# Substitutions in a nanobody directed at a protein adenylyltransferase

The target is a protein adenylyltransferase: MKSLEEIEEILRRHKDELHKRFGVKKIAIFGSYARGEADELSDIDILIEFERPIGWEIVDLKEYLEEILGVRVDLITKNAALSRKRLWEQIRRDIVYV

The starting nanobody, numbered sequentially rather than by an antibody scheme: QVQLVETGGGLVQAGGSLRLSCAASGNITNIDFMGWYRQAPGKQRELVAAISSDGRTKYADSVQGRFTISRDNAKNAVYLQMNSLTPEDTAVYFCNAAFFDRDRGDPLQTYWGQGTQVTVSS

In silico complex, binder last:
């Protein structure tokens, strides 16, 4: 099982590709991995802000993240999180920007 | 849970046509994106066509003008009409569905079918 620091390093190494291919402006980790409470069955919770609207490409982005991290990914967009105040308040307590 | 079942694959002569169908079943209310991917032996899986709930489409360059994707939102079904088939279209074709799960705070959920073989003989 990867640590938060290992996940951050992987994402940092791929940041240019994430930006160029998918328009990722900001990427953050939250949830159990950010809190140091993840186990072998935990999905990685990732929040993404895009610089341009994204469509079907978000399916490919989720697959790309799972490939480079080797772990299932729960992907949420910042716009979706902001539209739900309770969710955003919980996310920002733990959030770790890369 | 969402299940995707593909139908319509098979063996066809070059120049022929096939129509693939995929229906999503399970506890779903709205699917944002549906699509078809394919994987030939020794190659990576690639997008063939995608369609959003509002009907916007995207096609791989290799199938543009020959394949047509459509969907029936009431049935949560997606279809791929494949015309002018060539042996290079031989692959396992996978149905894909994706939606934001509004009950869980909108994380993206993706589902894949088990695939249907399409074989185009020369």
């Amino acid at each position: 099982m990867k640590s938060l620091e290992e996940i951050e390093e992987i994402l940092r190494r791929h940041k240019d590709e994430l930006h160029k291919r998918f328009g990722v402006k900001k990427i953050a980790i939250f949830g159990s991995y950010a809190r140091g409470e993840a186990d072998e069955l935990s999905d990685i919770d990732i929040l993404i802000e895009f610089e341009r609207p994204i469509g079907w490409e978000i399916v490919d982005l989720k697959e790309y993240l799972e490939e480079i991290l080797g772990v299932r990914v729960d992907l949420i967009t910042k716009n979706a999180a902001l539209s739900r105040k309770r969710l955003w308040e919980q996310i920002r307590r733990d959030i770790v920007y890369v | 849970q969402v299940q995707l079942v593909e139908t319509g694959g098979g063996l066809v002569q070059a120049g022929g046509s096939l129509r693939l169908s995929c229906a999503a079943s399970g506890n779903i209310t709205n699917i944002d994106f549906m699509g078809w991917y394919r994987q030939a032996p020794g190659k990576q899986r690639e997008l063939v066509a995608a369609i959003s709930s509002d009907g916007r489409t995207k096609y791989a360059d290799s199938v543009q003008g020959r394949f047509t994707i459509s969907r029936d939102n009431a049935k949560n079904a997606v279809y791929l009409q494949m015309n002018s088939l060539t042996p290079e279209d031989t692959a396992v074709y996978f149905c894909n569905a994706a939606f934001f799960d509004r009950d869980r705070g909108d994380p993206l959920q993706t589902y894949w079918g088990q695939g249907t073989q399409v074989t185009v003989s020369s």

All structures and binding changes described here are computational predictions, not experimental observations.

## Lysine in place of Gly105

This trial evaluates lysine in place of Gly105, and the resulting nanobody is predicted to bind more loosely than the starting design, which remains the incumbent, or best design so far. The CDR3 glycine only grazes the target's Ile76, Arg84 and Leu87. The variant cannot be placed reliably, but a long, positive side chain may be unwelcome beside Arg84.

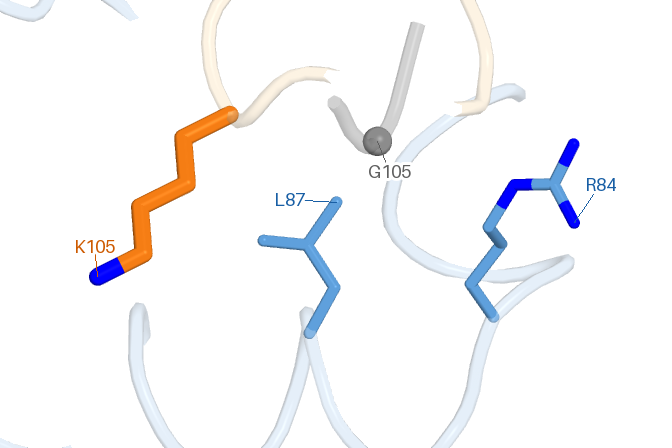
Lysine (orange) in place of Gly105 (gray), overlaid on the earlier pose, with target Arg84 and Leu87 (blue). The close-ups each come from a single predicted structure, whose polar contacts are dashed; the description keeps to bonds found in a majority of the models.

## Proline in place of Phe33, leucine in place of Asp106, aspartate in place of Thr110

Following these substitutions, predicted binding is greatly reduced. In the incumbent, Phe33 of CDR1 rests on target Gly55 and Trp56. In CDR3, Asp106 meets target Ala80 and Arg84, and Thr110 lies against target Val59 and Lys62. With all three changed and no dependable pose, the loss cannot be apportioned.

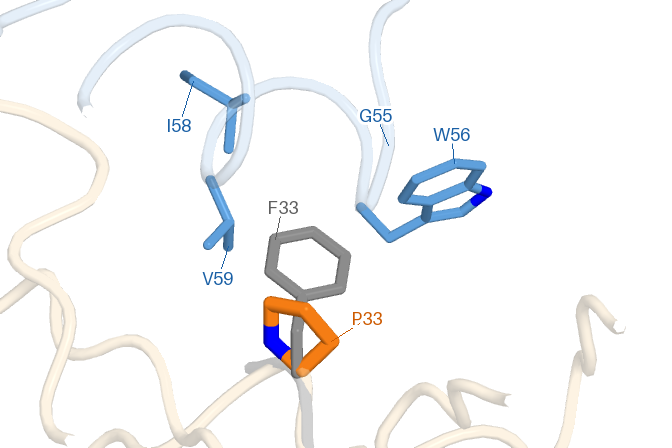
Proline in place of Phe33, overlaid on the earlier pose, with target Gly55 and Trp56.

## Glycine in place of Asp106

The predicted outcome for glycine in place of Asp106, relative to the incumbent, is a gain. Aspartate packs against target Ala80 and forms a salt bridge with Arg84, whereas glycine merely brushes Leu75, Ile76 and Ala80. The salt bridge may not repay the cost of stripping water from a carboxylate in such nonpolar surroundings. This variant becomes the incumbent.

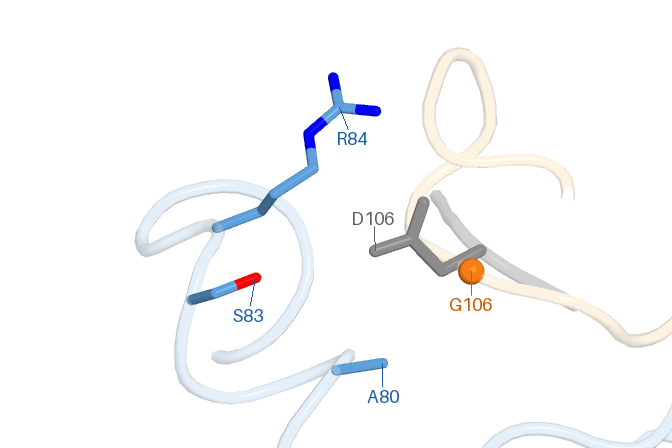
Glycine in place of Asp106, with target Ala80, Ser83 and Arg84.

## Arginine in place of Phe33

Consider arginine in place of Phe33. It severely hurts predicted binding, and no trustworthy pose emerges. A long, charged side chain plausibly fits poorly where the neutral ring lies against target Gly55 and Trp56.

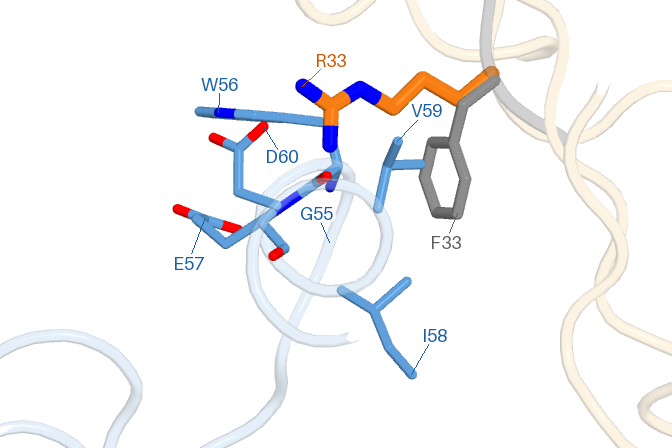
Arginine in place of Phe33, overlaid on the earlier pose, with target Gly55 through Asp60.

## Tyrosine in place of Asp32

The variant with tyrosine in place of Asp32 is predicted to be strongly affinity-lowering. This CDR1 aspartate has no persistent target contact, and the variant's placement is uncertain, so contacts do not explain the loss. An effect on loop shape is possible.

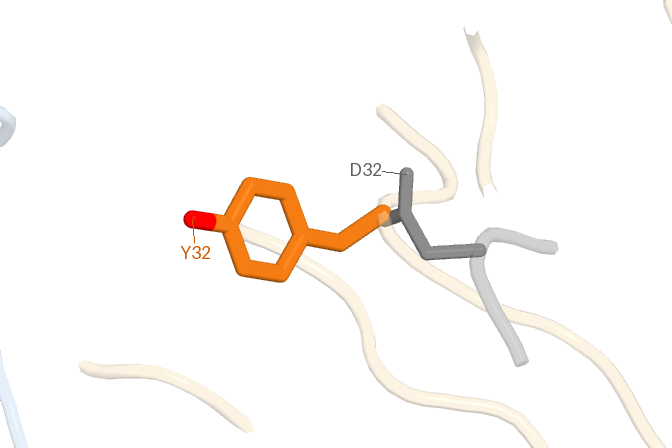
Tyrosine in place of Asp32, with no target residue near enough to draw.

## Serine in place of Ala50, glycine in place of Asn96, tyrosine in place of Phe100

Following these substitutions, the target is expected to be bound less well than by the incumbent. Ala50 in CDR2 sits against target Trp56, while in CDR3 Asn96 skims target Val59 and Phe100 leans on target Ile58. Adding hydroxyls at two nonpolar contacts could be costly, as could a flexible glycine, but there is no reliable pose to distinguish these possibilities.

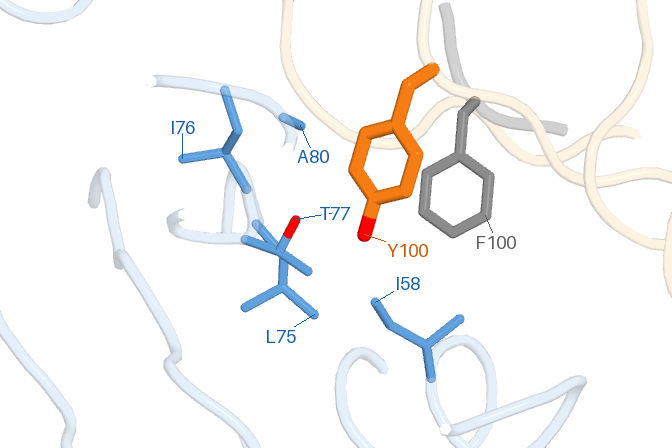
Tyrosine in place of Phe100, with target Ile58, Ile76 and Thr77.

## Leucine in place of Lys58, methionine in place of Asn96, leucine in place of Pro107

These substitutions are evaluated together, and the result is a looser predicted binder than the incumbent. Beforehand, Lys58 of CDR2 lies along target Trp56, Asn96 is at the edge of target Val59, and Pro107 of CDR3 lightly touches target Asp74, Leu75 and Ile76. The new side chains cannot be located with confidence, leaving the cause open.

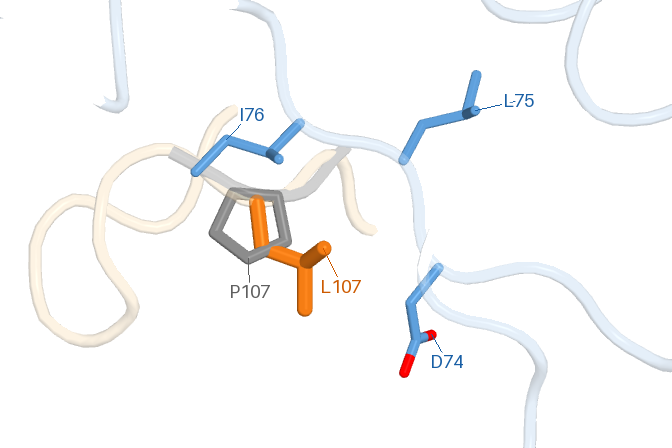
Leucine in place of Pro107, with target Asp74, Leu75 and Ile76.

## Isoleucine in place of Asn30, tyrosine in place of Pro107, isoleucine in place of Thr110

Following these substitutions, predicted binding is enhanced. Where proline made only glancing contact, Tyr107 packs against target Phe30 and Asp74 and hydrogen-bonds to Asp45, a mixed surface suited to a ring bearing a hydroxyl. Ile110 covers target Val59 as well as Lys62, while the incumbent's threonine packs only against the lysine. Elsewhere, Phe100 gains packing with target Thr77, and Leu108 with target Leu75.

Position 30 in CDR1 makes no lasting contact before or after, so the CDR3 substitutions are the likelier contributors, although neither is isolated here. All three pass into the new incumbent.

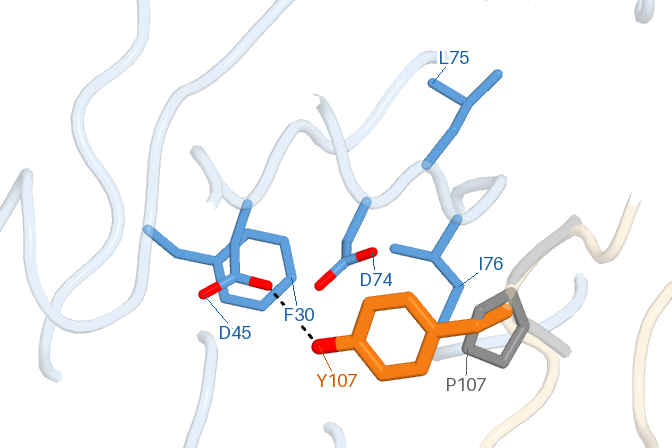
Tyrosine in place of Pro107, with target Phe30, Asp45 and Asp74.

## Tyrosine in place of Lys58, serine in place of Gly105, phenylalanine in place of Gly106

Against the incumbent, the computed outcome for these substitutions is a gain. Phe106 settles against target Ile76, Ala80, Arg84 and Leu87, a patch that glycine left largely uncovered. An aromatic ring suits these nonpolar side chains and the hydrocarbon stem of arginine. Tyr58 keeps lysine's contact with target Trp56 but offers it a flat face, and Ser105, like glycine, only grazes target Ile76 and Leu87. The new packing at 106 is an attractive explanation, though the credit cannot be divided. All three are carried forward.

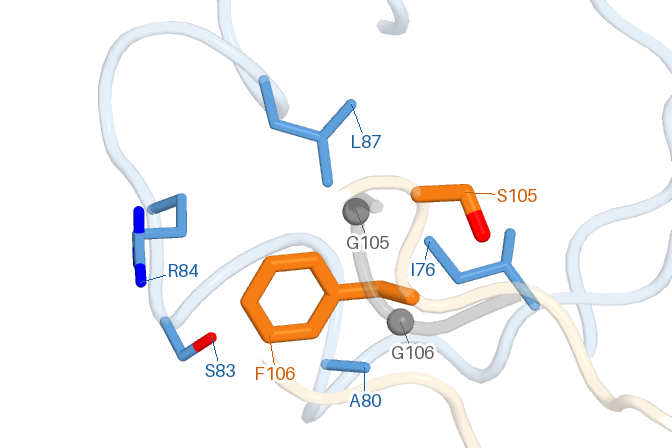
Phenylalanine in place of Gly106 and serine in place of Gly105, with target Ile76, Ala80, Arg84 and Leu87.

## Serine in place of Arg56, lysine in place of Tyr58, alanine in place of Tyr107

Take these substitutions together. They hurt predicted binding. Ala107 still meets target Asp74 but gives up Phe30, Ile76 and the hydrogen bond to Asp45. In CDR2, Ser56 loses arginine's packing against target Trp56, although Lys58 stays in contact with that ring. Either shortened side chain could account for the loss.

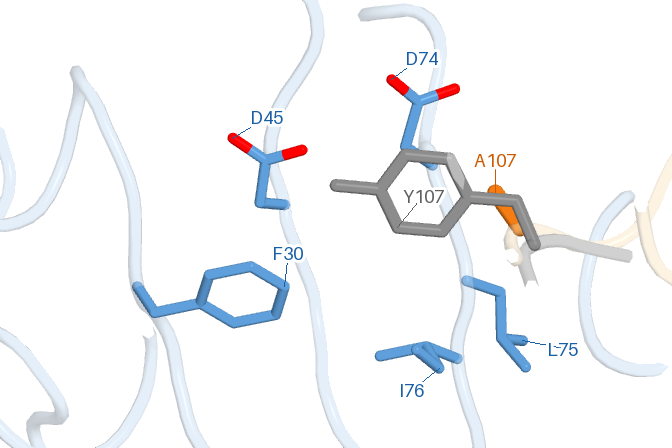
Alanine in place of Tyr107, with target Phe30, Asp45, Asp74 and Ile76.

## Isoleucine in place of Tyr58

The variant with isoleucine in place of Tyr58 is modelled as affinity-lowering. Target Trp56 loses steady contact with both this position and the binder's Arg56. Hydrophobicity alone seems insufficient: a branched side chain may match the flat indole less well than tyrosine does.

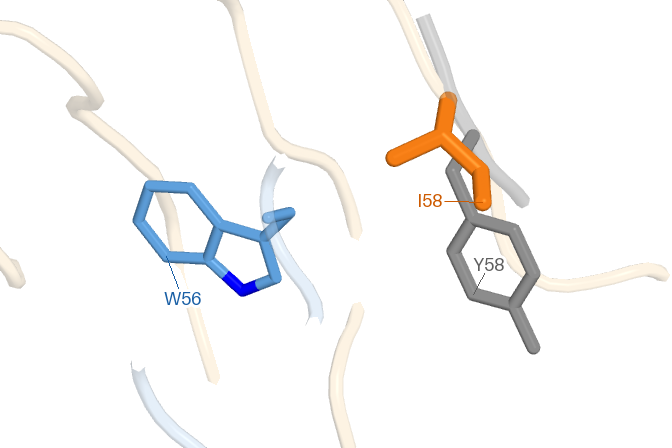
Isoleucine in place of Tyr58, with target Trp56.

## Leucine in place of Phe33, glutamine in place of Ser52, serine in place of Thr57

Following these substitutions, the target is expected to be held more weakly than by the incumbent. Leu33 keeps target Trp56 but loses Gly55 and Ile58. In CDR2, Gln52 trades a faint contact with target Trp56 for equally faint ones with Ile54 and Gly55, and Ser57 loses threonine's slight touch on Trp56. The binder's Ala50 and Arg56 also stop packing against the tryptophan, suggesting that its whole cradle is disturbed.

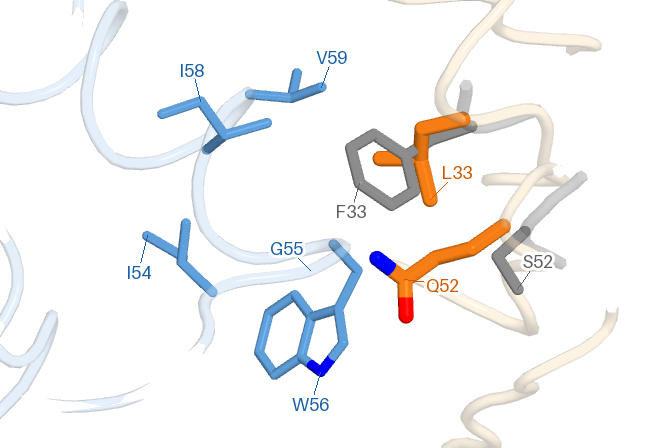
Leucine in place of Phe33 and glutamine in place of Ser52, with target Ile54, Gly55, Trp56 and Ile58.

## Threonine in place of Ser52

Here threonine in place of Ser52 is evaluated, and the resulting nanobody is a looser predicted binder than the incumbent. Serine's marginal contact with target Trp56 disappears, as does the packing of binder Arg56 against that ring. Even one added methyl group may displace a neighbour here.

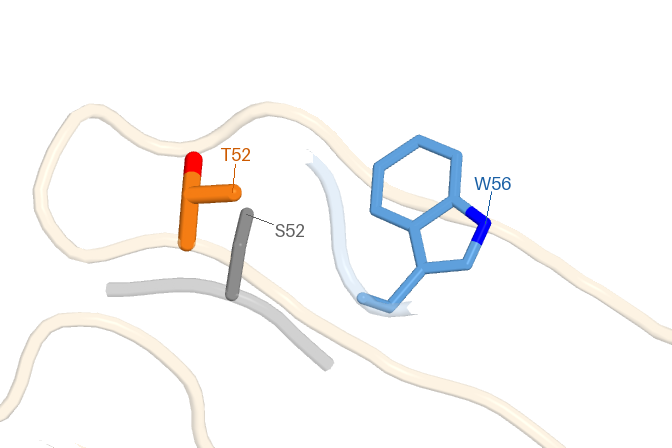
Threonine in place of Ser52, with target Trp56.

## Valine in place of Tyr58, phenylalanine in place of Asn96, leucine in place of Tyr107

Following these substitutions, computed binding is reduced. Phe96 packs against target Val59, which asparagine scarcely reached, and framework Tyr37 gains packing with target Val59 and Asp60. However, Leu107 retains only target Asp74 and cannot replace tyrosine's hydrogen bond. Val58 still meets target Trp56, but binder Arg56 no longer packs there. The added contacts apparently fail to offset these losses.

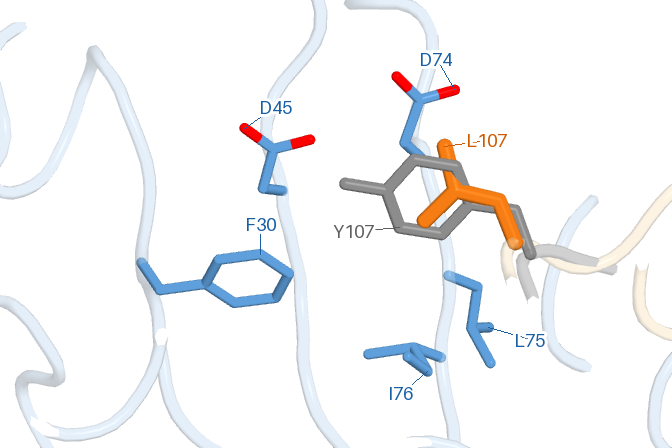
Leucine in place of Tyr107, with target Phe30, Asp45, Asp74 and Ile76.

## Methionine in place of Ala50, aspartate in place of Ser105, threonine in place of Ile110

Compared with the incumbent, the predicted outcome for this combination is a loss. Each position keeps its target partners: Trp56 for Met50, Val59 and Lys62 for Thr110, and, faintly, Ile76 and Leu87 for Asp105. Framework Trp112 gains contact with target Glu63, but Phe33, Arg56 and Phe100 lose their packing with target Ile58, Trp56 and Thr77, respectively. The damage may therefore be indirect.

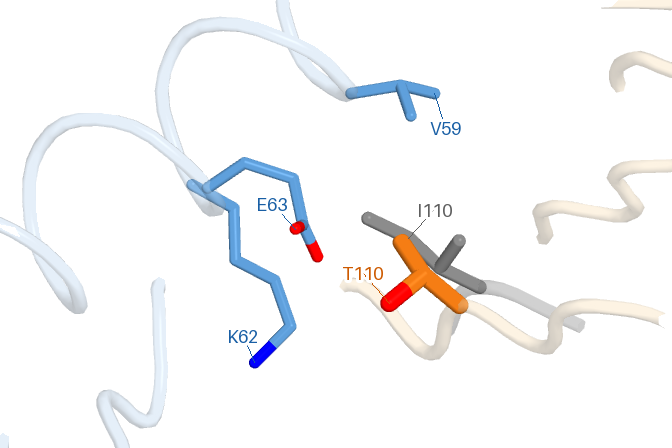
Threonine in place of Ile110, with target Val59, Lys62 and Glu63.

## Asparagine in place of Phe33

Now consider asparagine in place of Phe33. It leaves predicted binding about the same, and the incumbent stands. Asn33 holds target Gly55 and Trp56 but not Ile58, and Tyr37 loses its hydrogen bond to target Asp60. New packing of Phe100 with target Ile76 and of Tyr107 with target Leu75 may compensate. An aromatic ring thus appears dispensable at 33, perhaps because a flat, neutral amide can cover part of the same surface.

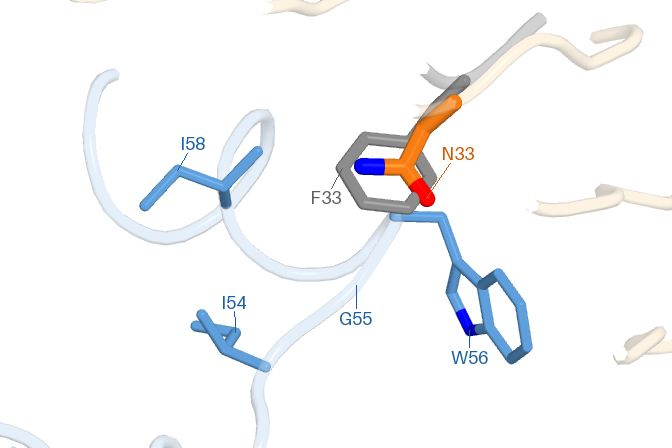
Asparagine in place of Phe33, with target Gly55, Trp56 and Ile58.

## Valine in place of Ser52, glutamate in place of Arg56, serine in place of Tyr58

This variant is predicted to be affinity-lowering. Val52 packs against target Trp56 more fully than serine did, and Ser58 keeps contact with it while adding a hydrogen bond. Glu56, however, hardly reaches the ring. The broad surfaces of arginine and tyrosine may be worth more than the new interactions.

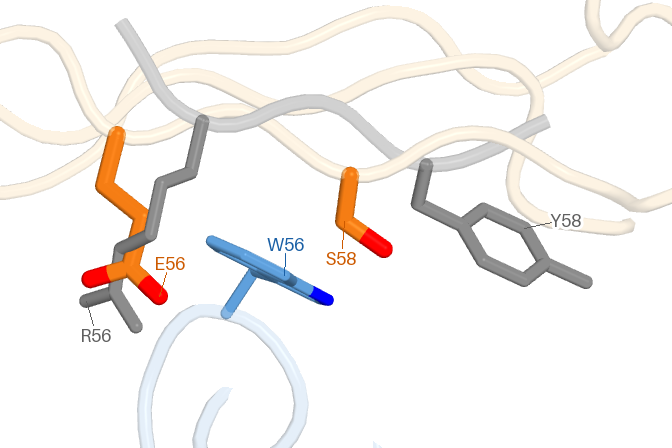
Serine in place of Tyr58 and glutamate in place of Arg56, with target Trp56.

## Threonine in place of Phe100, asparagine in place of Arg102, threonine in place of Ser105

Following these CDR3 substitutions, the target is expected to be bound far less well than by the incumbent. Phe100 packs against target Ile58 and Thr77, whereas threonine only skims Ile58 and Ala80. Asn102 loses a slight contact with target Arg84, Thr105 loses those with target Ile76 and Leu87, and Tyr107 stops packing against Ile76. Removal of the ring is the likeliest cause, but it is not tested alone.

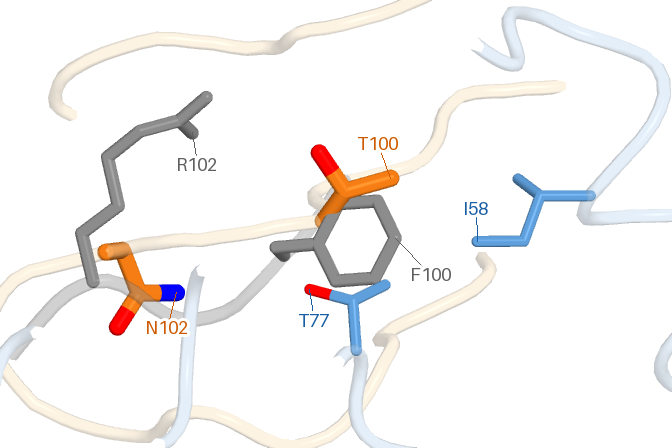
Threonine in place of Phe100 and asparagine in place of Arg102, with target Ile58 and Thr77.

## Alanine in place of Ile110

This trial evaluates alanine in place of Ile110, and the result is a much looser predicted binder than the incumbent. Isoleucine spans target Val59 and Lys62, while alanine's methyl group just reaches Val59. Phe100 also loses target Ile58, although Tyr37 gains packing with target Asp60. Nonpolar bulk at 110 probably both covers the target helix and helps to seat CDR3.

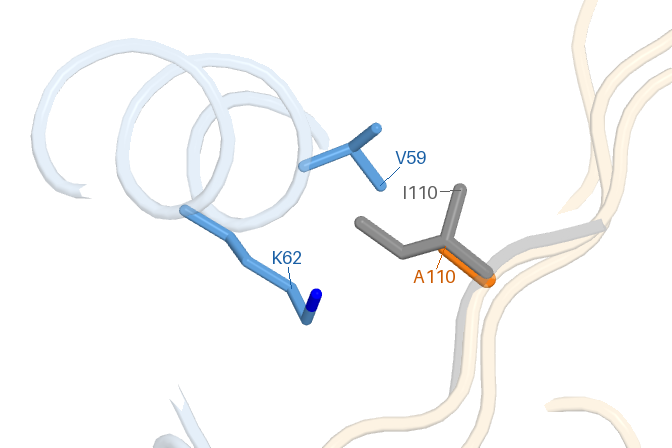
Alanine in place of Ile110, with target Val59 and Lys62.

## The resulting design and what the target wants

The best design carries Ile30, Tyr58, Ser105, Phe106, Tyr107 and Ile110. It is predicted to bind far better than the starting nanobody, and its interface is modelled with confidence.

Its sequence is: QVQLVETGGGLVQAGGSLRLSCAASGNITIIDFMGWYRQAPGKQRELVAAISSDGRTYYADSVQGRFTISRDNAKNAVYLQMNSLTPEDTAVYFCNAAFFDRDRSFYLQIYWGQGTQVTVSS

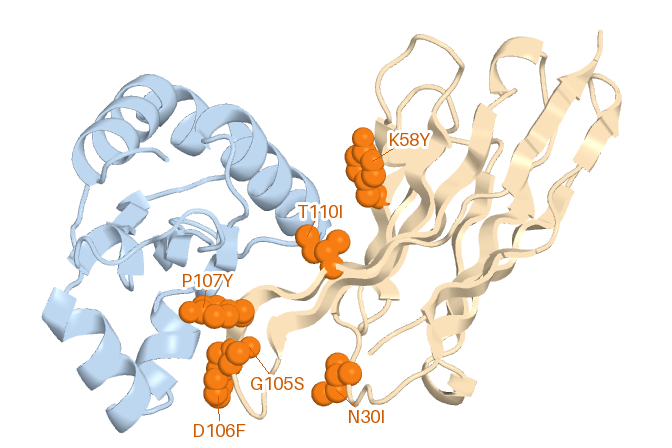
The final complex, with the target pale blue, the nanobody pale orange and the side chains that differ from the start as orange spheres.

The predictions favor a CDR3 rich in large, uncharged side chains. Phe100 covers target Ile58 and Thr77, Phe106 covers the patch from target Ile76 to Leu87, and Tyr107 supplies a ring for target Phe30 and a hydrogen bond for Asp45. Position 110 calls for nonpolar bulk against target Val59 and Lys62. Leu108, never varied, adds packing and a backbone hydrogen bond with target Leu75, while the unchanged framework residues Tyr37, Arg45 and Trp112 engage target Asp60, Glu63 and Val59, respectively.

Around target Trp56, the predictions favor small residues at binder positions 50 and 52, arginine at 56, tyrosine at 58, and phenylalanine or asparagine at 33. They argue against arginine at 33, lysine at 105 and aspartate at 106, against threonine at 52 or isoleucine at 58, and against trimming Ile110 to alanine. They also favor leaving Asp32 alone, even though it makes no steady contact with the target.